User: A phenylalanine on a strand, beside a helix rich in charged residues, marks this site on a bacterial STAS domain-containing protein.

The target is: MKTQFKKVGDTIVVSMDGKLDFETQLPLREDLNRLINKTKSDSTPKKIIFNLENLDFVGSSGISSFVQTLKEFSNNASTKPRYCNVKSEFRRVMKAFEETEIFEFYDNEDRARKSFDQ

The starting nanobody is: QVQLVESGGGLVQAGGSLRLSCAASGFTISGEDMRWYRQAPGKEREWVAAISGGDGSTYYADSVKGRFTISRDNAKNTVYLQMNSLKPEDTAVYYCNVFIEISDWNFTSYWGQGTQVTVSA

Backbone model:
Amino acid sequence: MKTQFKKVGDTIVVSMDGKLDFETQLPLREDLNRLINKTKSDSTPKKIIFNLENLDFVGSSGISSFVQTLKEFSNNASTKPRYCNVKSEFRRVMKAFEETEIFEFYDNEDRARKSFDQ
Amino acid sequence: QVQLVESGGGLVQAGGSLRLSCAASGFTISGEDMRWYRQAPGKEREWVAAISGGDGSTYYADSVKGRFTISRDNAKNTVYLQMNSLKPEDTAVYYCNVFIEISDWNFTSYWGQGTQVTVSA
Repeated sequence: MKTQFKKVGDTIVVSMDGKLDFETQLPLREDLNRLINKTKSDSTPKKIIFNLENLDFVGSSGISSFVQTLKEFSNNASTKPRYCNVKSEFRRVMKAFEETEIFEFYDNEDRARKSFDQ
Repeated sequence: QVQLVESGGGLVQAGGSLRLSCAASGFTISGEDMRWYRQAPGKEREWVAAISGGDGSTYYADSVKGRFTISRDNAKNTVYLQMNSLKPEDTAVYYCNVFIEISDWNFTSYWGQGTQVTVSA
């Protein structure tokens, strides 16, 4: 499991590698808290892309706290985050937690990046 | 730059105890979330324990809860994993980890080289 935040211009690409399950979601939530805290301490709006290409979903209901953390981040962001390369099993779980259209999905990072140009 | 060096691994009988150390250099651990992972042969690396850089809250995987204790000594810039009531399934290489900001908005993980723990029946 590893997380990376990489700044490219005014865009922050968040990648998370590994298998997501009931236990592994705990350290990933701590990494997301670093993102949340950095966003609070830096008032400059940032374009956020979650590139989840290497995040494999293993198990379903045990990760609700992780998905809720993503949902809360996306709701509170000044610029709506984009999600790309999300594997179908995890995308299905994310959509199940949506009461409104919170998550914006794109096929790849390039399309997610271009979505900010509207 | 940032370096993590694990020590304290070895061979121990089931029911025994070991204390692992993770010496950090190139950064101050007091503000950072520090973690232990382990990897058994032929298996993926799995999370074991974490200590928060904020309030010092500790978190554990269910498989080790009640048996393992993560702690830190900020003066020595060192994180510890006290492992009690060891079982053969605890046999693994144990790795220390930090997720840290290396430049503005650029965060990455650093890992130690690992220390072998072997628990015999």

How should I read the trials?

Advisor: Every structure and binding outcome here is predicted by computer, and none is measured. Each change is made to the running best and compared with it. Numbering is sequential along each chain, with no antibody scheme.

User: Binder D33, in CDR1, sits near the target's like-charged E30. Would D33H strengthen the grip?

Advisor: Yes, predicted binding strengthens, and D33H is carried forward. Histidine rests against target E30 and R34, while binder R35 and S52 gain bonds to E30. Removing the repulsion probably helps these neighbours engage.

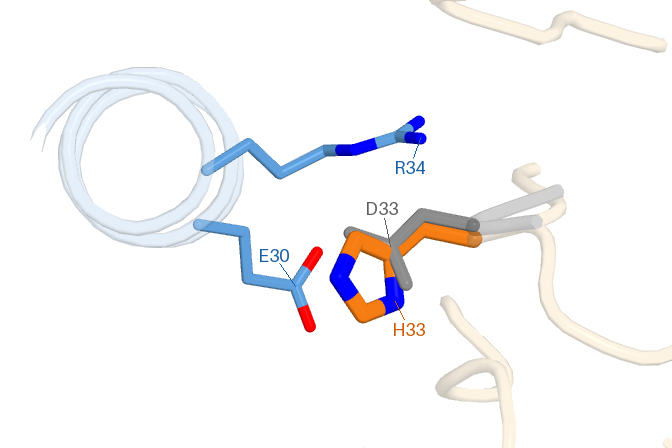
D33H beside target E30 and R34, with the old side chain gray, the new one orange and target residues blue. Here and below, any dashes link polar atoms that lie close in one sampled model; only those that persist from model to model count as bonds in the text.

User: In CDR3, N106 hydrogen-bonds to the backbone of target K7. What's the verdict on N106D?

Advisor: Unfavourable, with weaker predicted binding. Aspartate keeps that bond and adds contact with target K6, so the contacts don't explain the loss.

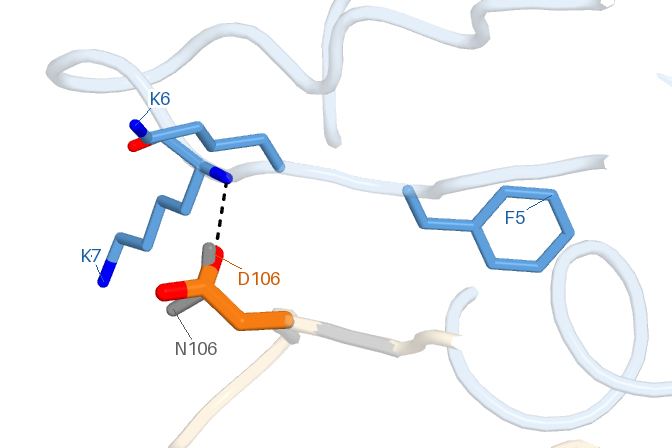
N106D with target F5, K6 and K7.

User: CDR1's R35 contacts target P27 and forms salt bridges with E30 and D31. Is R35Y a downgrade?

Advisor: Yes, a large predicted downgrade. Tyrosine still meets P27 and hydrogen-bonds to D31, but the salt bridges vanish. This acidic patch apparently prefers a positive partner.

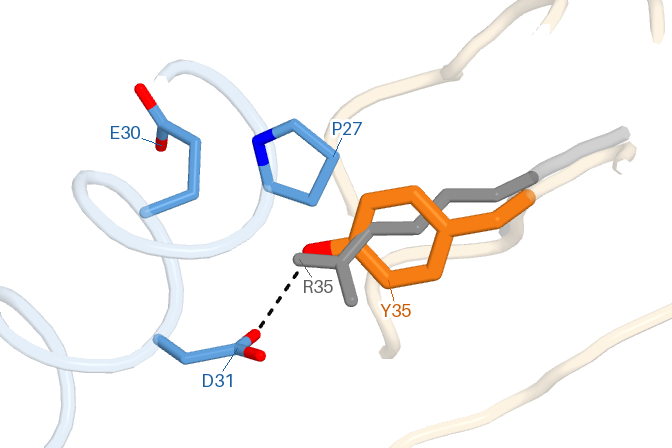
R35Y with target P27, E30 and D31.

User: CDR3's S109 only grazes target T3. Would S109E tighten the hold?

Advisor: No, the modelled grip weakens. Glutamate reaches target K2 but also approaches D31, whose negative charge may repel it.

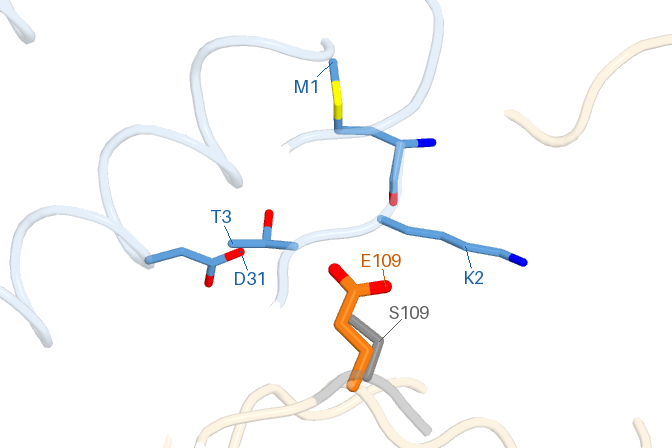
S109E with target M1, K2, T3 and D31.

User: CDR3's D104 pairs with target K38. How does D104E fare?

Advisor: Neutral: predicted binding is about the same, and aspartate stays. Glutamate loses the salt bridge and nears the target's acidic D42, suggesting that this bridge matters little.

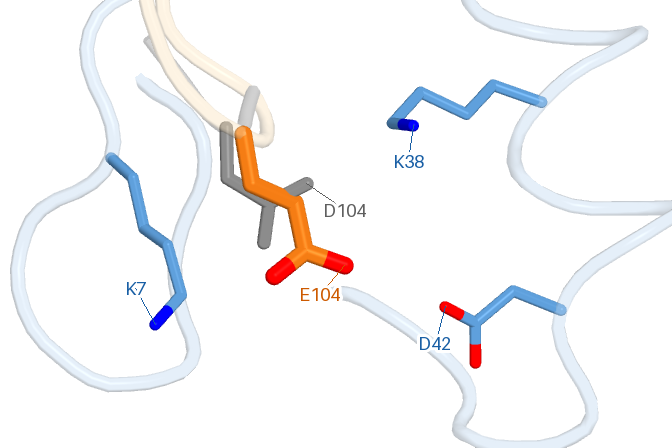
D104E with target K7, K38 and D42.

User: CDR3's F99 lies against target T3, F5 and D31, with a backbone hydrogen bond to R34. Is F99Y a step down?

Advisor: Yes, a steep one in the prediction, with no reliable placement of the binder. The added hydroxyl may not fit, though there are no contacts to confirm that.

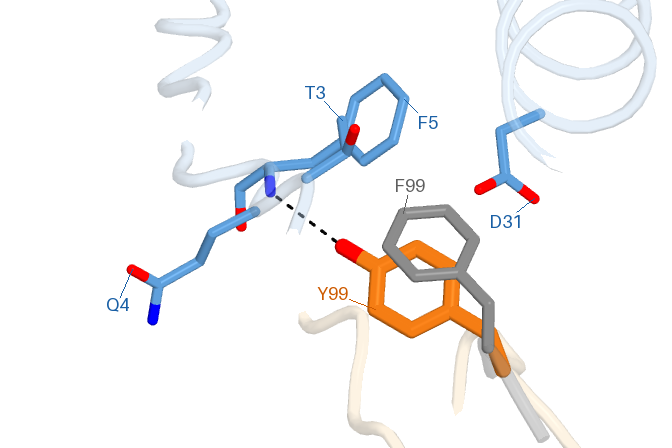
F99Y with target T3, Q4, F5 and D31.

User: Back at binder S109, just brushing target T3, would S109K strengthen binding?

Advisor: No, computed binding is far weaker. Lysine scarcely reaches target M1 and T3, while binder H33 and E44 lose packing against target R34 and K19, respectively. With both charges disfavoured, serine's small size may be what suits this position.

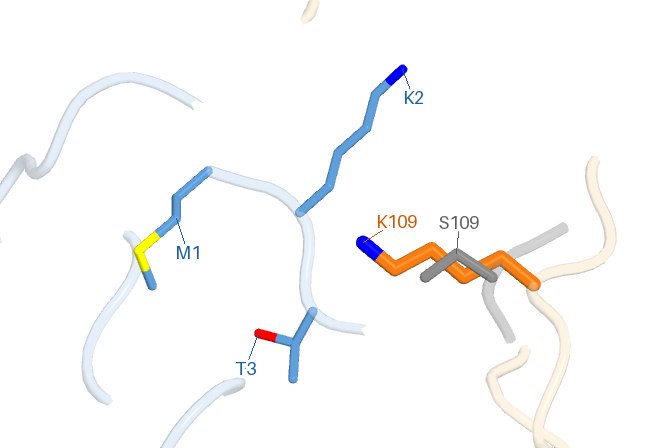
S109K with target M1, K2 and T3.

User: CDR3's W105 nestles among target K7, I12, L35, K38, T39, D42 and K46, hydrogen-bonding to D42. What's the verdict on W105E?

Advisor: Very unfavourable for predicted binding, and no dependable bound arrangement emerges. Despite the nearby lysines, a charge probably cannot replace the ring's broad nonpolar surface.

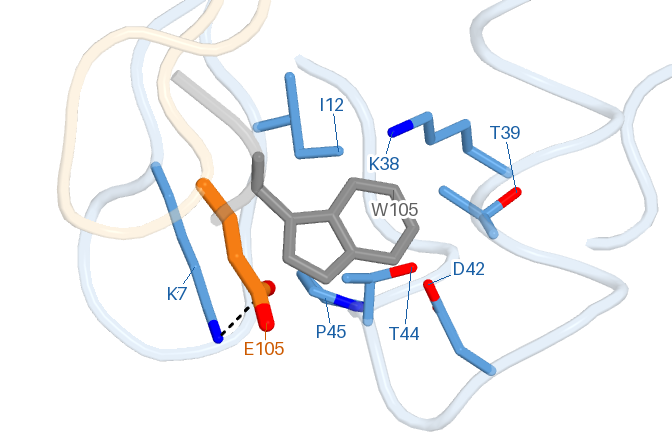
W105E with target K7, I12, K38, T39, D42, T44 and P45.

User: CDR1's E32 forms a salt bridge with target R34. Should E32D count as a downgrade?

Advisor: Yes, a predicted downgrade. The bridge survives, but binder S52 loses its hydrogen bond to target E30. The shorter side chain may make the loop shift to reach R34.

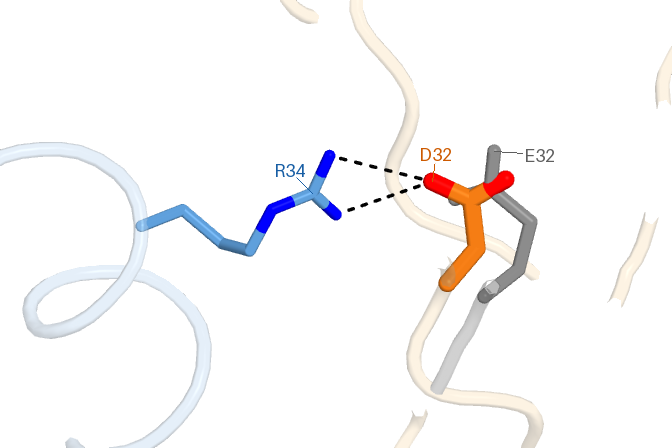
E32D with target R34.

User: Would W105D, replacing the binder's ring between target I12 and K38, improve the grip?

Advisor: No, the expected grip is much weaker, and the binder's position is uncertain. Like glutamate, aspartate probably strips away packing and puts a charge against nonpolar surface.

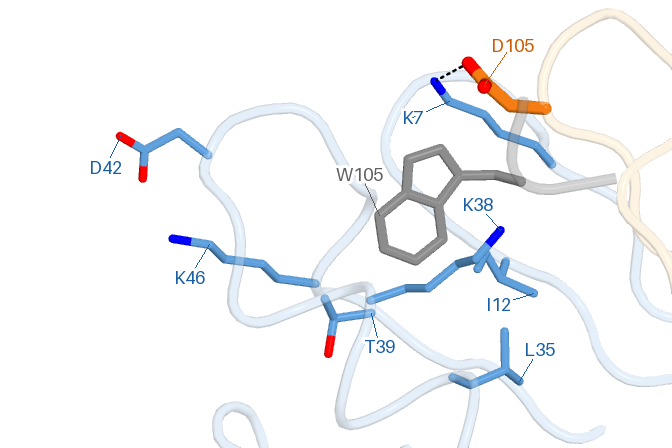
W105D with target K7, I12, L35, K38, T39, D42 and K46.

User: Binder D104 still pairs with target K38. What about D104Y?

Advisor: Unfavourable: modelled binding weakens. Tyrosine leans on target K7, and neighbouring W105 trades packing with target D42 and K46 for P45. Since glutamate loses the bridge harmlessly, the ring's bulk or the missing negative charge is the likelier cause.

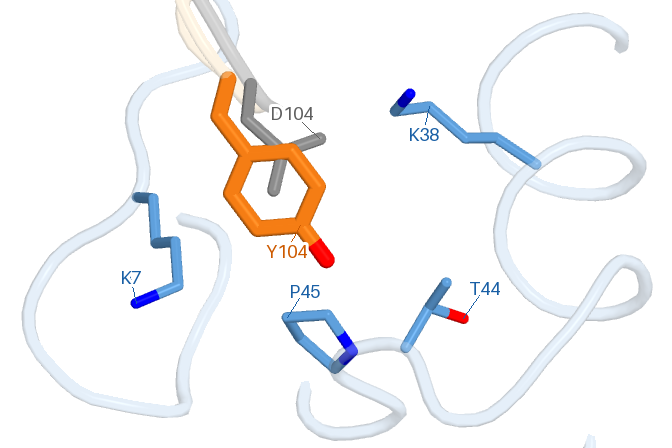
D104Y with target K7, K38, T44 and P45.

User: CDR3's E101 also forms a salt bridge with target K38. Is E101N a downgrade from the running best?

Advisor: Yes, a large one by prediction. The complex is too uncertain to read contacts from, but a shorter, neutral asparagine cannot form that bridge, which may help anchor the loop.

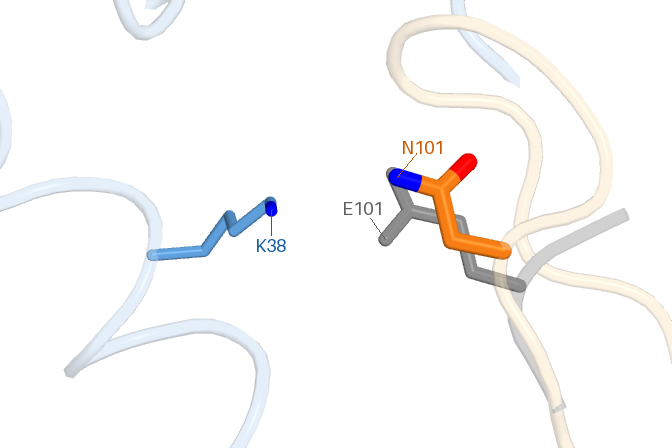
E101N with target K38.

User: CDR3's F107 bonds backbone to backbone with target F5 and presses against F5, R34 and K38. Would F107L strengthen the hold?

Advisor: No, predicted binding falls sharply. Leucine keeps the backbone bond but loses K38, and binder H33 and S52 lose contacts too. A flat ring probably spans this surface better.

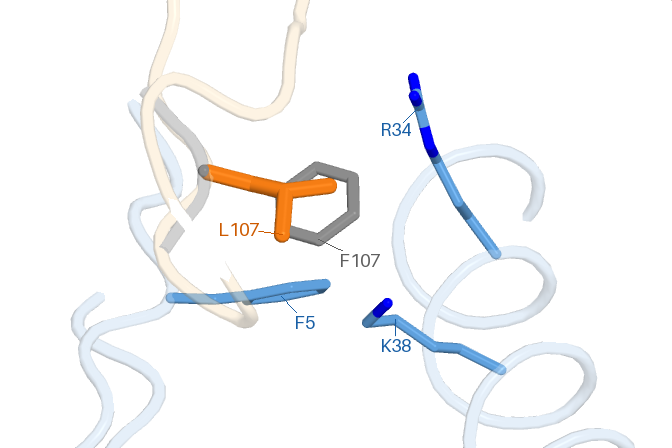
F107L with target F5, R34 and K38.

User: Binder W105 still touches target I12 and its neighbours and bonds to D42. What's the verdict on W105F?

Advisor: Favourable: predicted binding improves, and W105F joins D33H in the running best. Phenylalanine keeps target K7, I12 and K38 and picks up T44 and P45, giving up the other contacts, including the D42 bond. The smaller ring may fit better while supplying the nonpolar surface both acids lack.

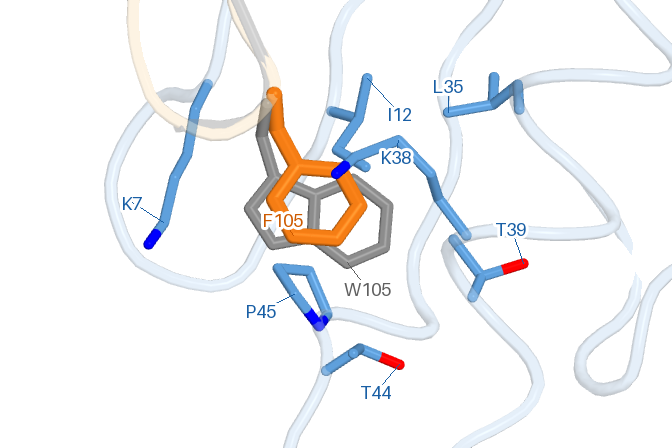
W105F with target K7, I12, L35, K38, T39, T44 and P45.

User: Binder F99 now touches target Q4 as well as T3, F5, D31 and R34. Is F99W a step down?

Advisor: Yes, a large computed drop. Tryptophan bonds to T3's backbone but loses packing with T3 and Q4 and the bond to R34. Together with the tyrosine trial, this suggests there is little room beyond phenylalanine.

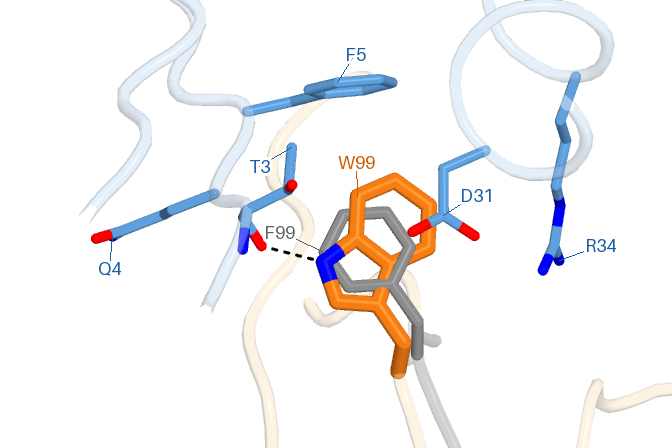
F99W with target T3, Q4, F5, D31 and R34.

User: Binder F107 still spans target F5, R34 and K38. Would F107Y tighten the grip?

Advisor: No, predicted binding stays roughly level, so phenylalanine remains. Tyrosine keeps the same contacts, suggesting that the ring matters and the hydroxyl is merely tolerated.

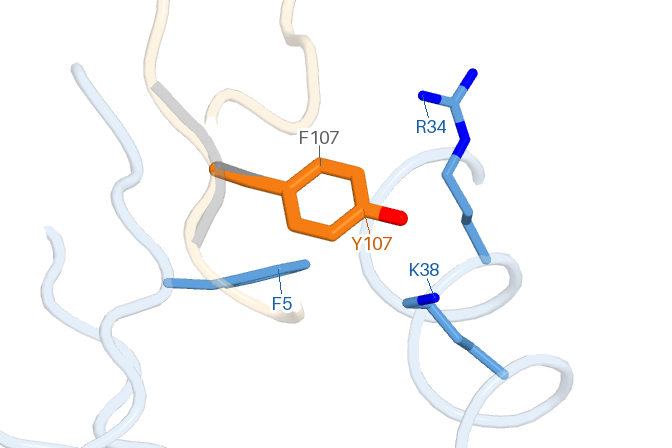
F107Y with target F5, R34 and K38.

User: How does E32W fare, given binder E32's salt bridge with target R34?

Advisor: Unfavourably, with weaker modelled binding. Tryptophan lies against R34 without pairing charges, and binder F99 loses its bond to R34. Considering aspartate too, both glutamate's charge and its reach seem useful.

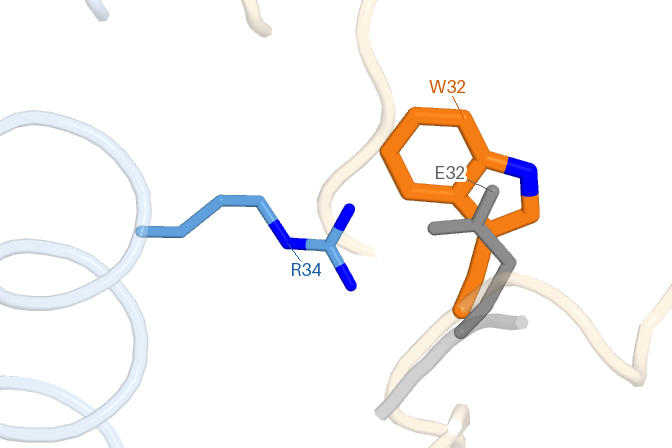
E32W with target R34.

User: Which design comes out best overall?

Advisor: The one carrying D33H and W105F, which is predicted to bind far better than the start and has a confidently modelled interface.

Its sequence is: QVQLVESGGGLVQAGGSLRLSCAASGFTISGEHMRWYRQAPGKEREWVAAISGGDGSTYYADSVKGRFTISRDNAKNTVYLQMNSLKPEDTAVYYCNVFIEISDFNFTSYWGQGTQVTVSA

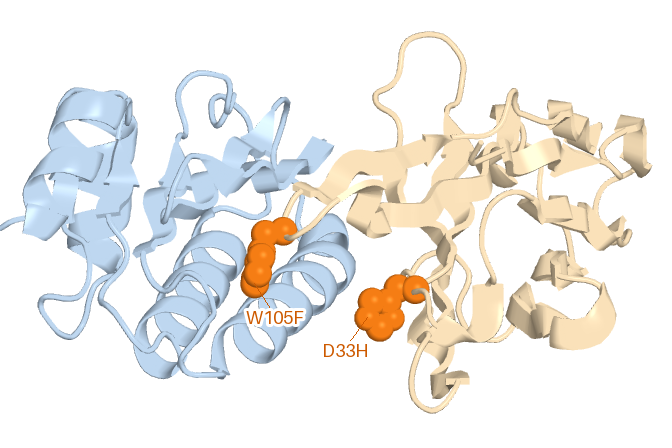
The whole final complex, with the target pale blue, the binder pale orange and the changed side chains H33 and F105 as orange spheres.

User: What does this target want from a binder?

Advisor: The predictions favour an aromatic CDR3 laid across the target's F5 strand and the adjoining helix. Binder position 99 prefers phenylalanine to larger rings, 105 prefers it to tryptophan, and 107 accepts phenylalanine or tyrosine.

Around those rings, they favour matched charges: binder R35 against target E30 and D31, binder E32 against R34, and binder E101 against K38. Histidine suits binder position 33 better than an acid facing target E30, while 104 accepts either acid, 106 prefers asparagine to aspartate, and 109 does best as serine among the residues tried.

The largest predicted losses show what to avoid in the binder: an acid at 105, extra bulk at 99, leucine at 107, lysine at 109, or giving up the charged side chains at 35 and 101.